Client: The target is a bacterial HD domain-containing protein.

Target sequence: MTHKDTQSDHQPALLERALEIAVQAHLGQRDKAGAPYLFHPVKLALQAESEEAMIVALLHDVVEDADEEWSFEDLREEGFTPTVVEALRCLTKADDEHGTDAGYAKFIQRIKGNKLARRVKLLDLADNMNLLRLETLSEKDLSRQAKYHRAWQELQGD

Starting nanobody, numbered sequentially along the chain: QVQLVESGGGLVQAGASLRLSCAASGSIRSFVSNPMGWYRQAPGKQRELVAAIGRGGKKTNYADSVKGRFTISRDRAKNMVYLQMNSLKPEDTAVYYCNFNGWFYFKIISSWGQGTQVTVSS

Predicted starting complex, target first:
Amino acid sequence: MTHKDTQSDHQPALLERALEIAVQAHLGQRDKAGAPYLFHPVKLALQAESEEAMIVALLHDVVEDADEEWSFEDLREEGFTPTVVEALRCLTKADDEHGTDAGYAKFIQRIKGNKLARRVKLLDLADNMNLLRLETLSEKDLSRQAKYHRAWQELQGD
Amino acid sequence: QVQLVESGGGLVQAGASLRLSCAASGSIRSFVSNPMGWYRQAPGKQRELVAAIGRGGKKTNYADSVKGRFTISRDRAKNMVYLQMNSLKPEDTAVYYCNFNGWFYFKIISSWGQGTQVTVSS
């Protein structure tokens, strides 16, 4: 037995469970352009090249954005692997990483050290740099784009 | 399958308090993964939502008629959901049911308890 497959023969794969959790966590949330936020993790998952990366993409904002309704411990109890959960920890900002350039740089350096988190963050950054969703570009939008592009370059390098 | 059993009902005077409990058993992973609700049904009336609580115990919602008087809470470790009912009024007289109605691995799962009677005399 190569994984904890002791549930009934009729249990869906953990990928389907990850999608279900993402729906529960993000339902009713909107992005900056007013579109349903749920399409963001789904879009990233559809671009991912492995099941682990698809699961991480689906869940990458769940702990941060679910109003404390989901924890990393909850995700372990659902049966997600330590590899998946560790990538999710890397992708989740600590409290001191919000709102400053130094905090963001610390966050990106943590992600760089985790192969799975790095793959998913590259997809996330590419999606965040899609300017066609915005009606107008403020100075805040332009500053944010420069930050994203620097992070993307950092994560592309070894 | 999840079985739900309510307790804590009774006959009380207006202004009193009661605490209802809902114990879950059986396939409890679906219980801890979904929001829960308390409903009530008075004679001759439709069943109505009283309070709801999210899976993590943080998000709550209340019917206008009970806001400020009733508090829903849950203990996921003990598989319990509670309804603290303060400042009870005769209008709160009803059978109270706990319920979950949600998804687990994309299967729709619904369970109701048998109910507990709350009677508030004037």

Consultant: Every structure here, and every verdict on whether binding rises, falls or holds, is computed rather than measured.

Client: Might Y105E, in the binder's CDR3, be expected to make it bind more poorly?

Consultant: The starting design has no reliable placement on the target, so Y105 has no known partners. Yes, poorer binding is expected. The glutamate variant cannot be placed either, and the starting design remains the incumbent, the best so far.

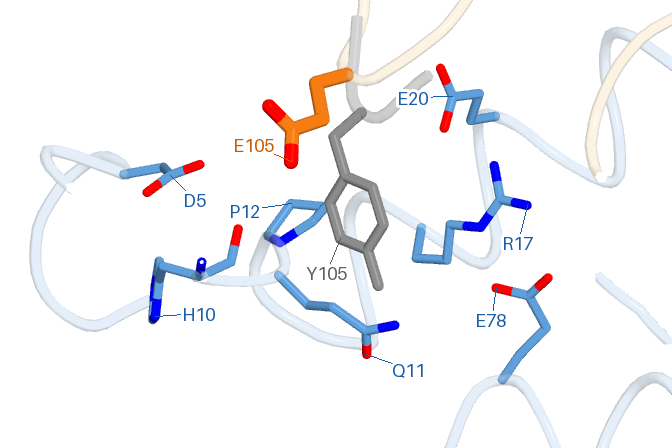
Y105E with target residues including P12, R17, E20 and E78, showing the old side chain in gray, the new in orange and the target's in blue. In every panel, a dashed line is a polar contact in that particular model; the description keeps to bonds found in a majority of the models.

Client: Could you tell me how binding shifts, if at all, with G57K in CDR2?

Consultant: G57 has no assignable contacts, and predicted binding shifts downward. Lysine adds bulk and positive charge where glycine allows a flexible backbone, but with the pose still uncertain I cannot say which matters.

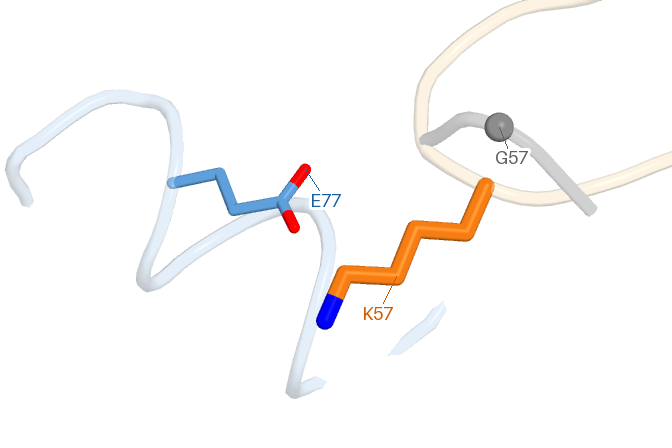
G57K with target E77, the old binder laid onto the new pose.

Client: Does R55S/Y105F, spanning CDR2 and CDR3, improve or worsen binding?

Consultant: Neither old residue has dependable partners, and the pair is predicted to worsen it. The binder gives up a positive charge and a hydroxyl without settling on the target. This variant alone cannot divide the blame.

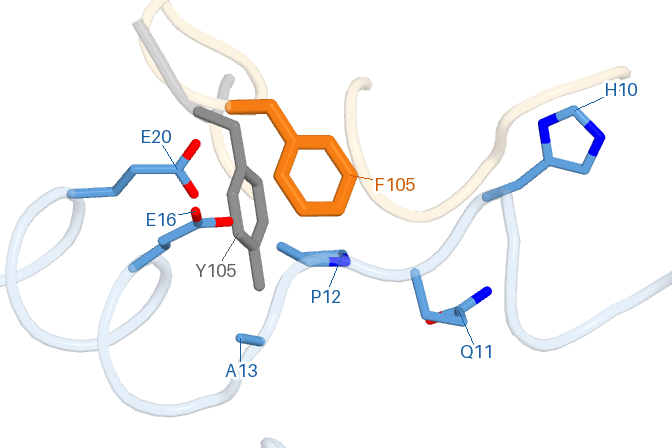
The Y105F swap of R55S/Y105F with target residues including P12, E16 and E20, the old binder laid onto the new pose.

Client: Gain, loss or no change from G57S/F106Y, in the same two loops?

Consultant: What G57 and F106 touch is unclear, and the prediction is a loss. Each swap adds a hydroxyl capable of hydrogen bonding, but no trustworthy interface emerges to explain the result.

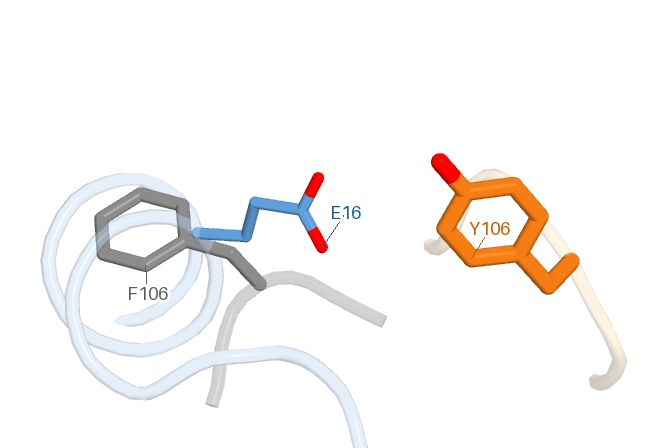
F106Y with target E16, the old binder laid onto the new pose.

Client: Might Y105K, replacing that unplaced CDR3 tyrosine, be expected to bind more poorly?

Consultant: Yes, poorer binding is expected, and the pose stays unresolved. Since both glutamate and lysine lose here, the sign of the charge is unlikely to be the whole explanation.

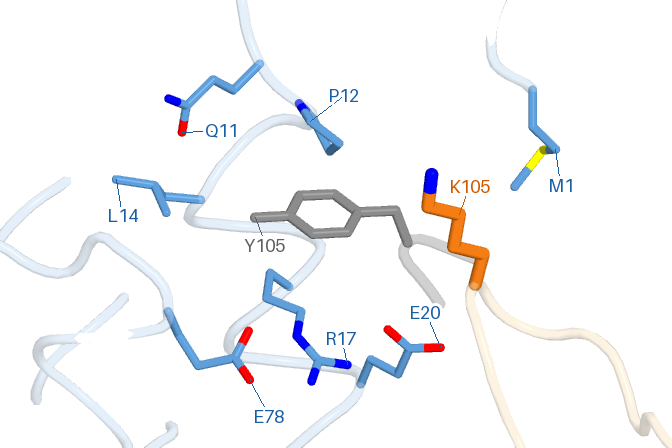
Y105K with target residues including P12, R17, E20 and E78.

Client: How does binding shift, if at all, when the same tyrosine gets Y105F alone?

Consultant: It shifts downward in the prediction, again without a dependable pose. Phenylalanine keeps the ring and drops only the hydroxyl, so an aromatic ring alone seems not to replace tyrosine in this background.

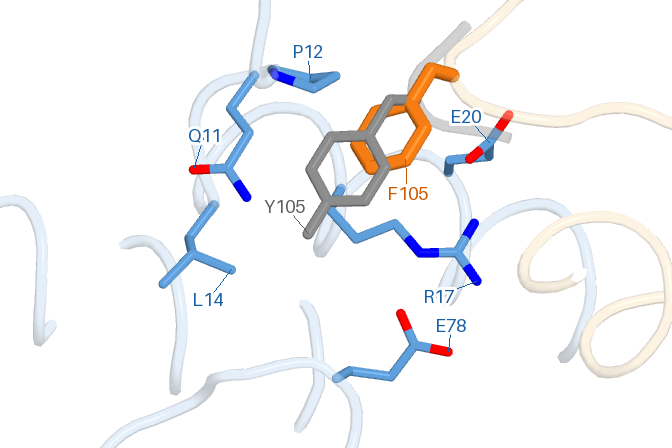
Y105F with target residues including P12, L14, R17 and E20.

Client: Can you tell me whether Y105S improves or worsens binding?

Consultant: It is predicted to worsen it. Serine offers a hydroxyl without the ring, and its partners are as uncertain as tyrosine's. The starting design prefers tyrosine to all these replacements, though no contact tells us why.

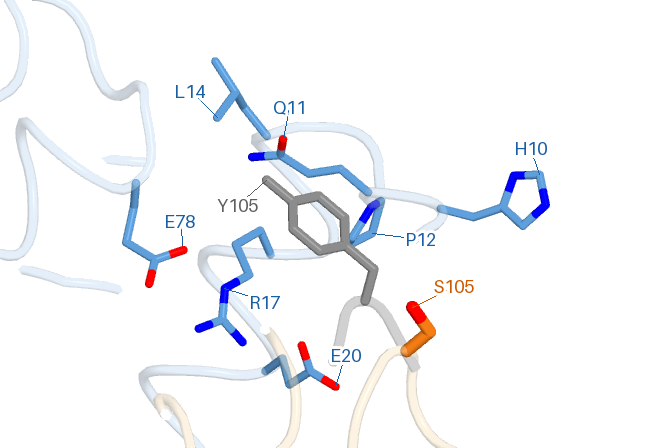
Y105S with target residues including H10, P12, R17 and E20.

Client: Gain, loss or no change from R55G in CDR2?

Consultant: R55 has no established partner in the incumbent, and a loss is predicted. The glycine variant is also unplaced. Both variants lacking this arginine fare worse, which may mean its positive charge suits this acidic target.

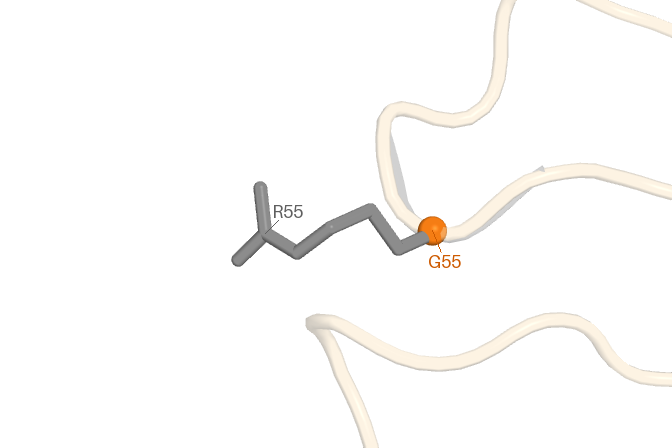
R55G, the old binder laid onto the new pose, with no target residue near enough to draw.

Client: Might the K107Q variant, in CDR3, be expected to bind more poorly?

Consultant: K107's contacts are unknown, but no, predicted binding is similar. Glutamine stays polar while dropping the charge, suggesting that this charge matters little. The pose remains uncertain, and the swap is not kept.

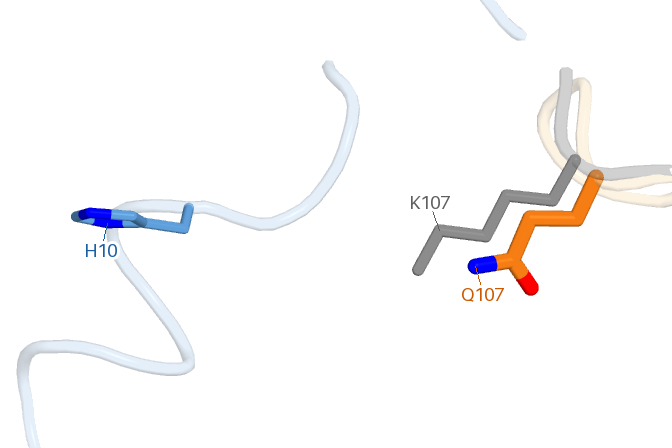
K107Q with target H10.

Client: How does binding shift, if at all, with R29Y in CDR1?

Consultant: R29 cannot be assigned a partner in the incumbent, and computed binding shifts downward. The tyrosine variant finds no convincing pose. Losing another positive charge could be the cost, though that is only an inference.

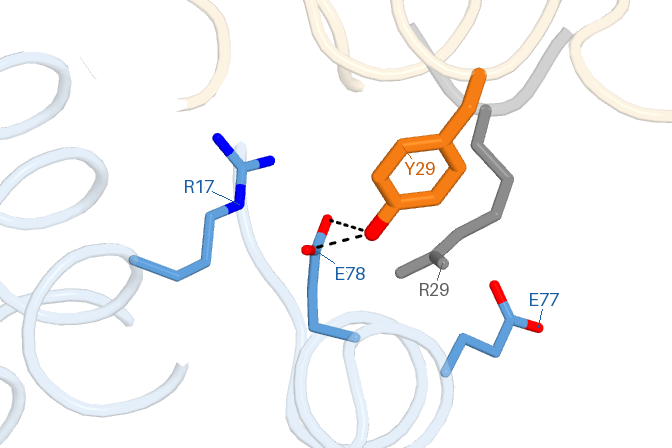
R29Y with target R17, E77 and E78.

Client: Does I109Y, in CDR3, improve or worsen binding?

Consultant: I109 has no defined contacts, and the swap is predicted to improve it, making this variant the incumbent. The binder now has a pose that can be read, yet Y109 itself makes no consistent contact with the target. The larger aromatic side chain may act indirectly, by influencing how CDR3 sits.

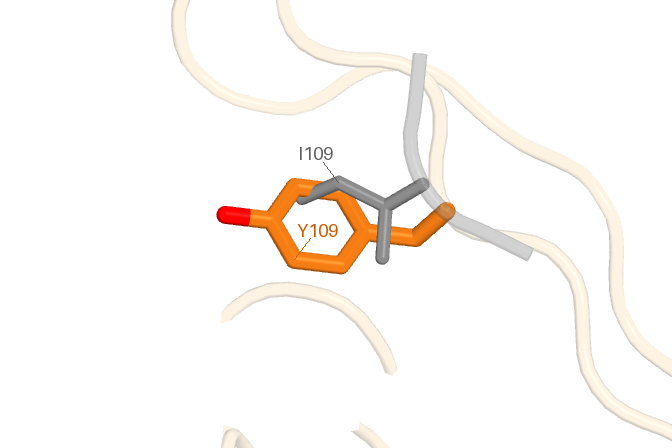
I109Y, with no target residue near enough to draw.

Client: In this incumbent, the backbone of CDR2's G56 hydrogen bonds to target E69, and CDR3's F104 rests against target R17. Gain, loss or no change from G56F/F104L?

Consultant: A predicted loss, and the binder can no longer be placed reliably. A bulky ring at 56 might disturb the backbone's approach to E69, or leucine at 104 might offer too little packing surface. The two effects cannot be separated, and neither swap is kept.

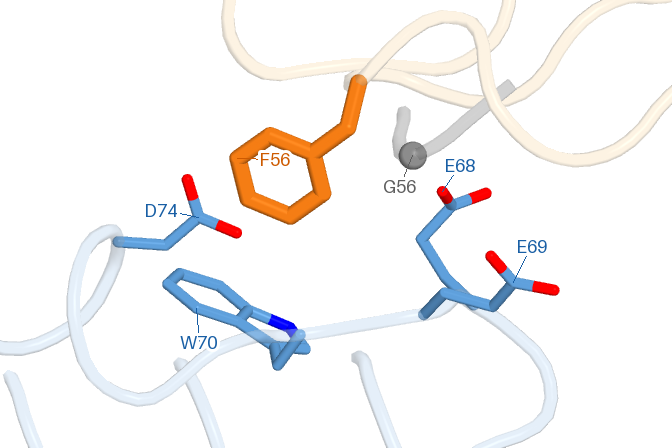
G56F with target E68, E69, W70 and D74.

Client: I108 in CDR3 has no lasting contact with the target. Might I108G be expected to bind more poorly?

Consultant: No, it is expected to bind better, and I108G joins I109Y in the incumbent. Glycine makes no lasting contact either, so contacts do not explain the gain. Perhaps it lets the loop bend in a way that branched isoleucine resists.

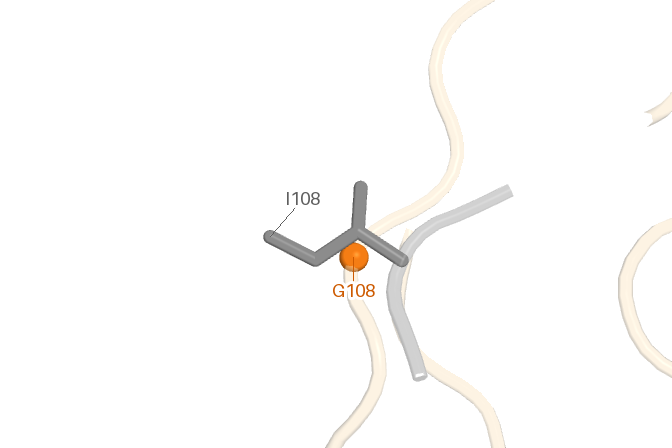
I108G, with no target residue near enough to draw.

Client: S33 in CDR1 hydrogen bonds to target R17 and, through its backbone, to target Q24. W103 in CDR3 only grazes target E20. How does binding shift, if at all, with S33N/W103V?

Consultant: It shifts upward in the prediction, and both swaps are carried forward. N33 bonds to R17 through its backbone, lies against target W70 and E78, and hydrogen bonds to E78. V103 lightly brushes target E20, V23 and Q24.

The pose also moves. Binder R29 gains a salt bridge to target E77, binder P35 settles against Q24, and binder N34 switches its hydrogen bond from Q24 to R17. The backbones of binder R55 and G56 lose their bonds to target E69. Asparagine's amide may reach E78 better than serine can, while removing the bulky tryptophan may permit the move, but neither swap can be credited alone.

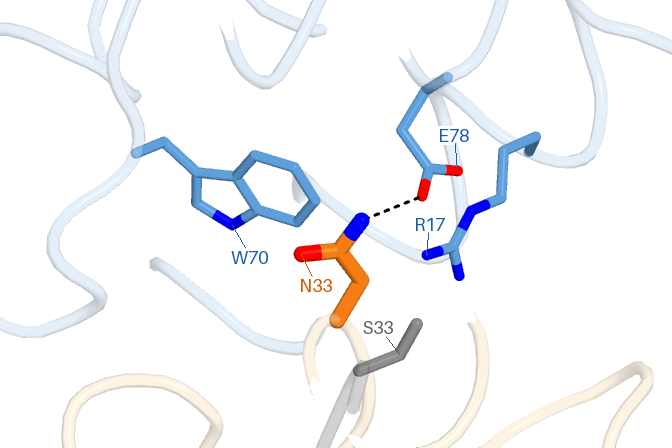
S33N with target R17, W70 and E78.

Client: In CDR3, Y105 now lies against target P12 and E16 and hydrogen bonds to E16, while K107 has no regular partner. Does Y105N/K107V improve or worsen binding?

Consultant: It is predicted to improve it, and the pair enters the incumbent. N105 holds no stable contact, V107 just reaches target R17 and E20, and binder F106 gains packing against E20. The loop may be rearranging in a way that repays the lost tyrosine contacts. The earlier losses at 105 involve other replacements in a different background, so I cannot say whether asparagine helps or valine outweighs its cost.

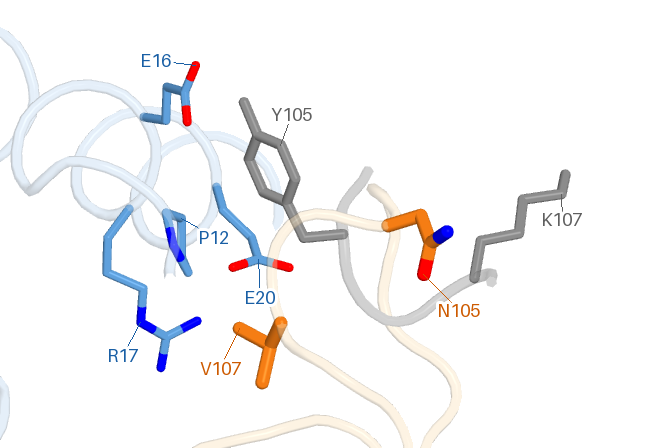
Y105N/K107V with target P12, E16, R17 and E20.

Client: G102 in CDR3 makes only glancing contact with target Q24. Gain, loss or no change from G102N?

Consultant: A predicted gain, giving a new incumbent. N102 presses against target E20 and hydrogen bonds to it, and the backbone of binder V103 gains a hydrogen bond to Q24. The likely reason is that asparagine supplies a side-chain donor for the glutamate's carboxylate, which glycine lacks, and this may steady the neighbouring backbone too.

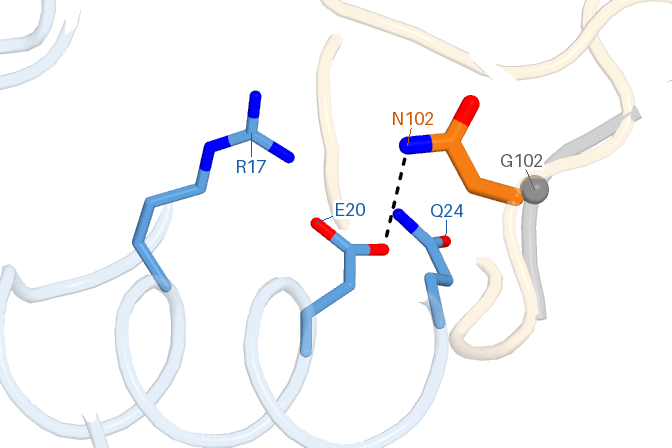
G102N with target R17, E20 and Q24.

Client: F104 in CDR3 now sits against target L19 and E20. Might F104K be expected to bind more poorly?

Consultant: Yes, far poorer binding is expected, and the variant has no reliable pose, so the incumbent stands. Lysine might look like a partner for E20, but the ring probably covers L19 and the nonpolar stem of E20. A flexible, charged chain would be a poor substitute for that broad hydrophobic face.

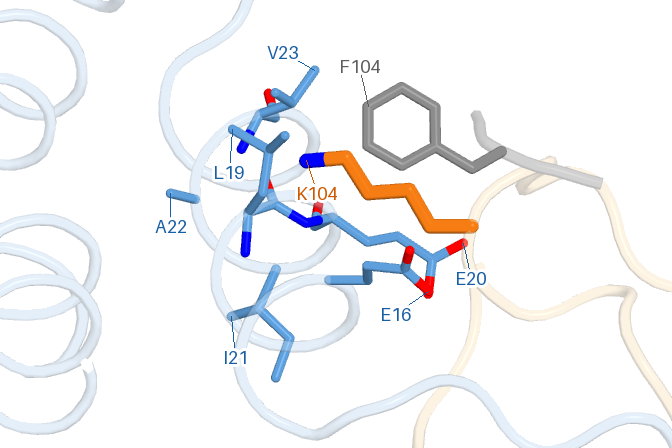
F104K laid onto the earlier design's pose, with target residues including E16, L19, E20 and V23.

Client: Which design is best overall?

Consultant: The incumbent carrying S33N/G102N/W103V/Y105N/K107V/I108G/I109Y. It is predicted to bind far better than the start, and its interface is modelled with confidence.

Final sequence: QVQLVESGGGLVQAGASLRLSCAASGSIRSFVNNPMGWYRQAPGKQRELVAAIGRGGKKTNYADSVKGRFTISRDRAKNMVYLQMNSLKPEDTAVYYCNFNNVFNFVGYSSWGQGTQVTVSS

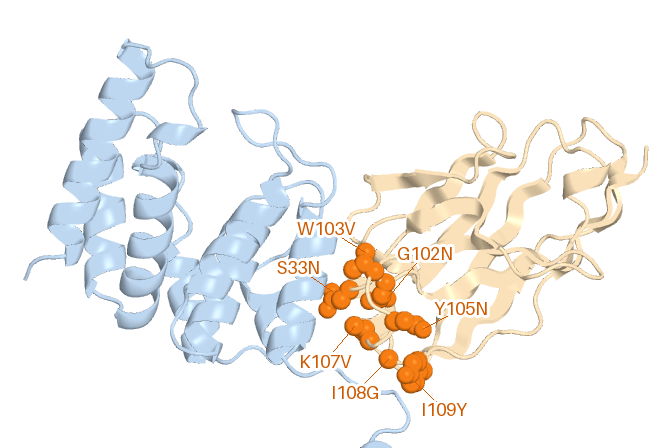
The final complex, with the target pale blue, the binder pale orange and the side chains that differ from the start as orange spheres.

Client: What does this target want from a binder?

Consultant: The predictions favor positive side chains facing its acidic stretch. Binder R29 forms a salt bridge with target E77, binder R55 with target D74, binder K59 with target D65, and the framework's R76 with target E69. R55 also lies against target W70 and bonds to the backbone of target E68 and E69, while binder K58 and K59 rest on target D67.

They also favor small polar residues for hydrogen bonding: the binder's asparagines at 33, 34 and 102 engage target E78, R17 and E20, respectively.

Along the target's helix around E20 and the loop before it, they favor nonpolar CDR3 side chains. Binder V103 covers target V23 and Q24, binder F104 covers target L19 and E20, and binder F106 and V107 meet target P12, with F106 also on target E16. Glycine at 108 and tyrosine at 109 are preferred too, possibly for loop shape.

Above all, the predictions argue against trading the ring at binder position 104 for a charged chain such as lysine. More tentatively, since the evidence comes from unplaced designs, they discourage removing the arginines at 29 and 55 or enlarging the glycine at 57.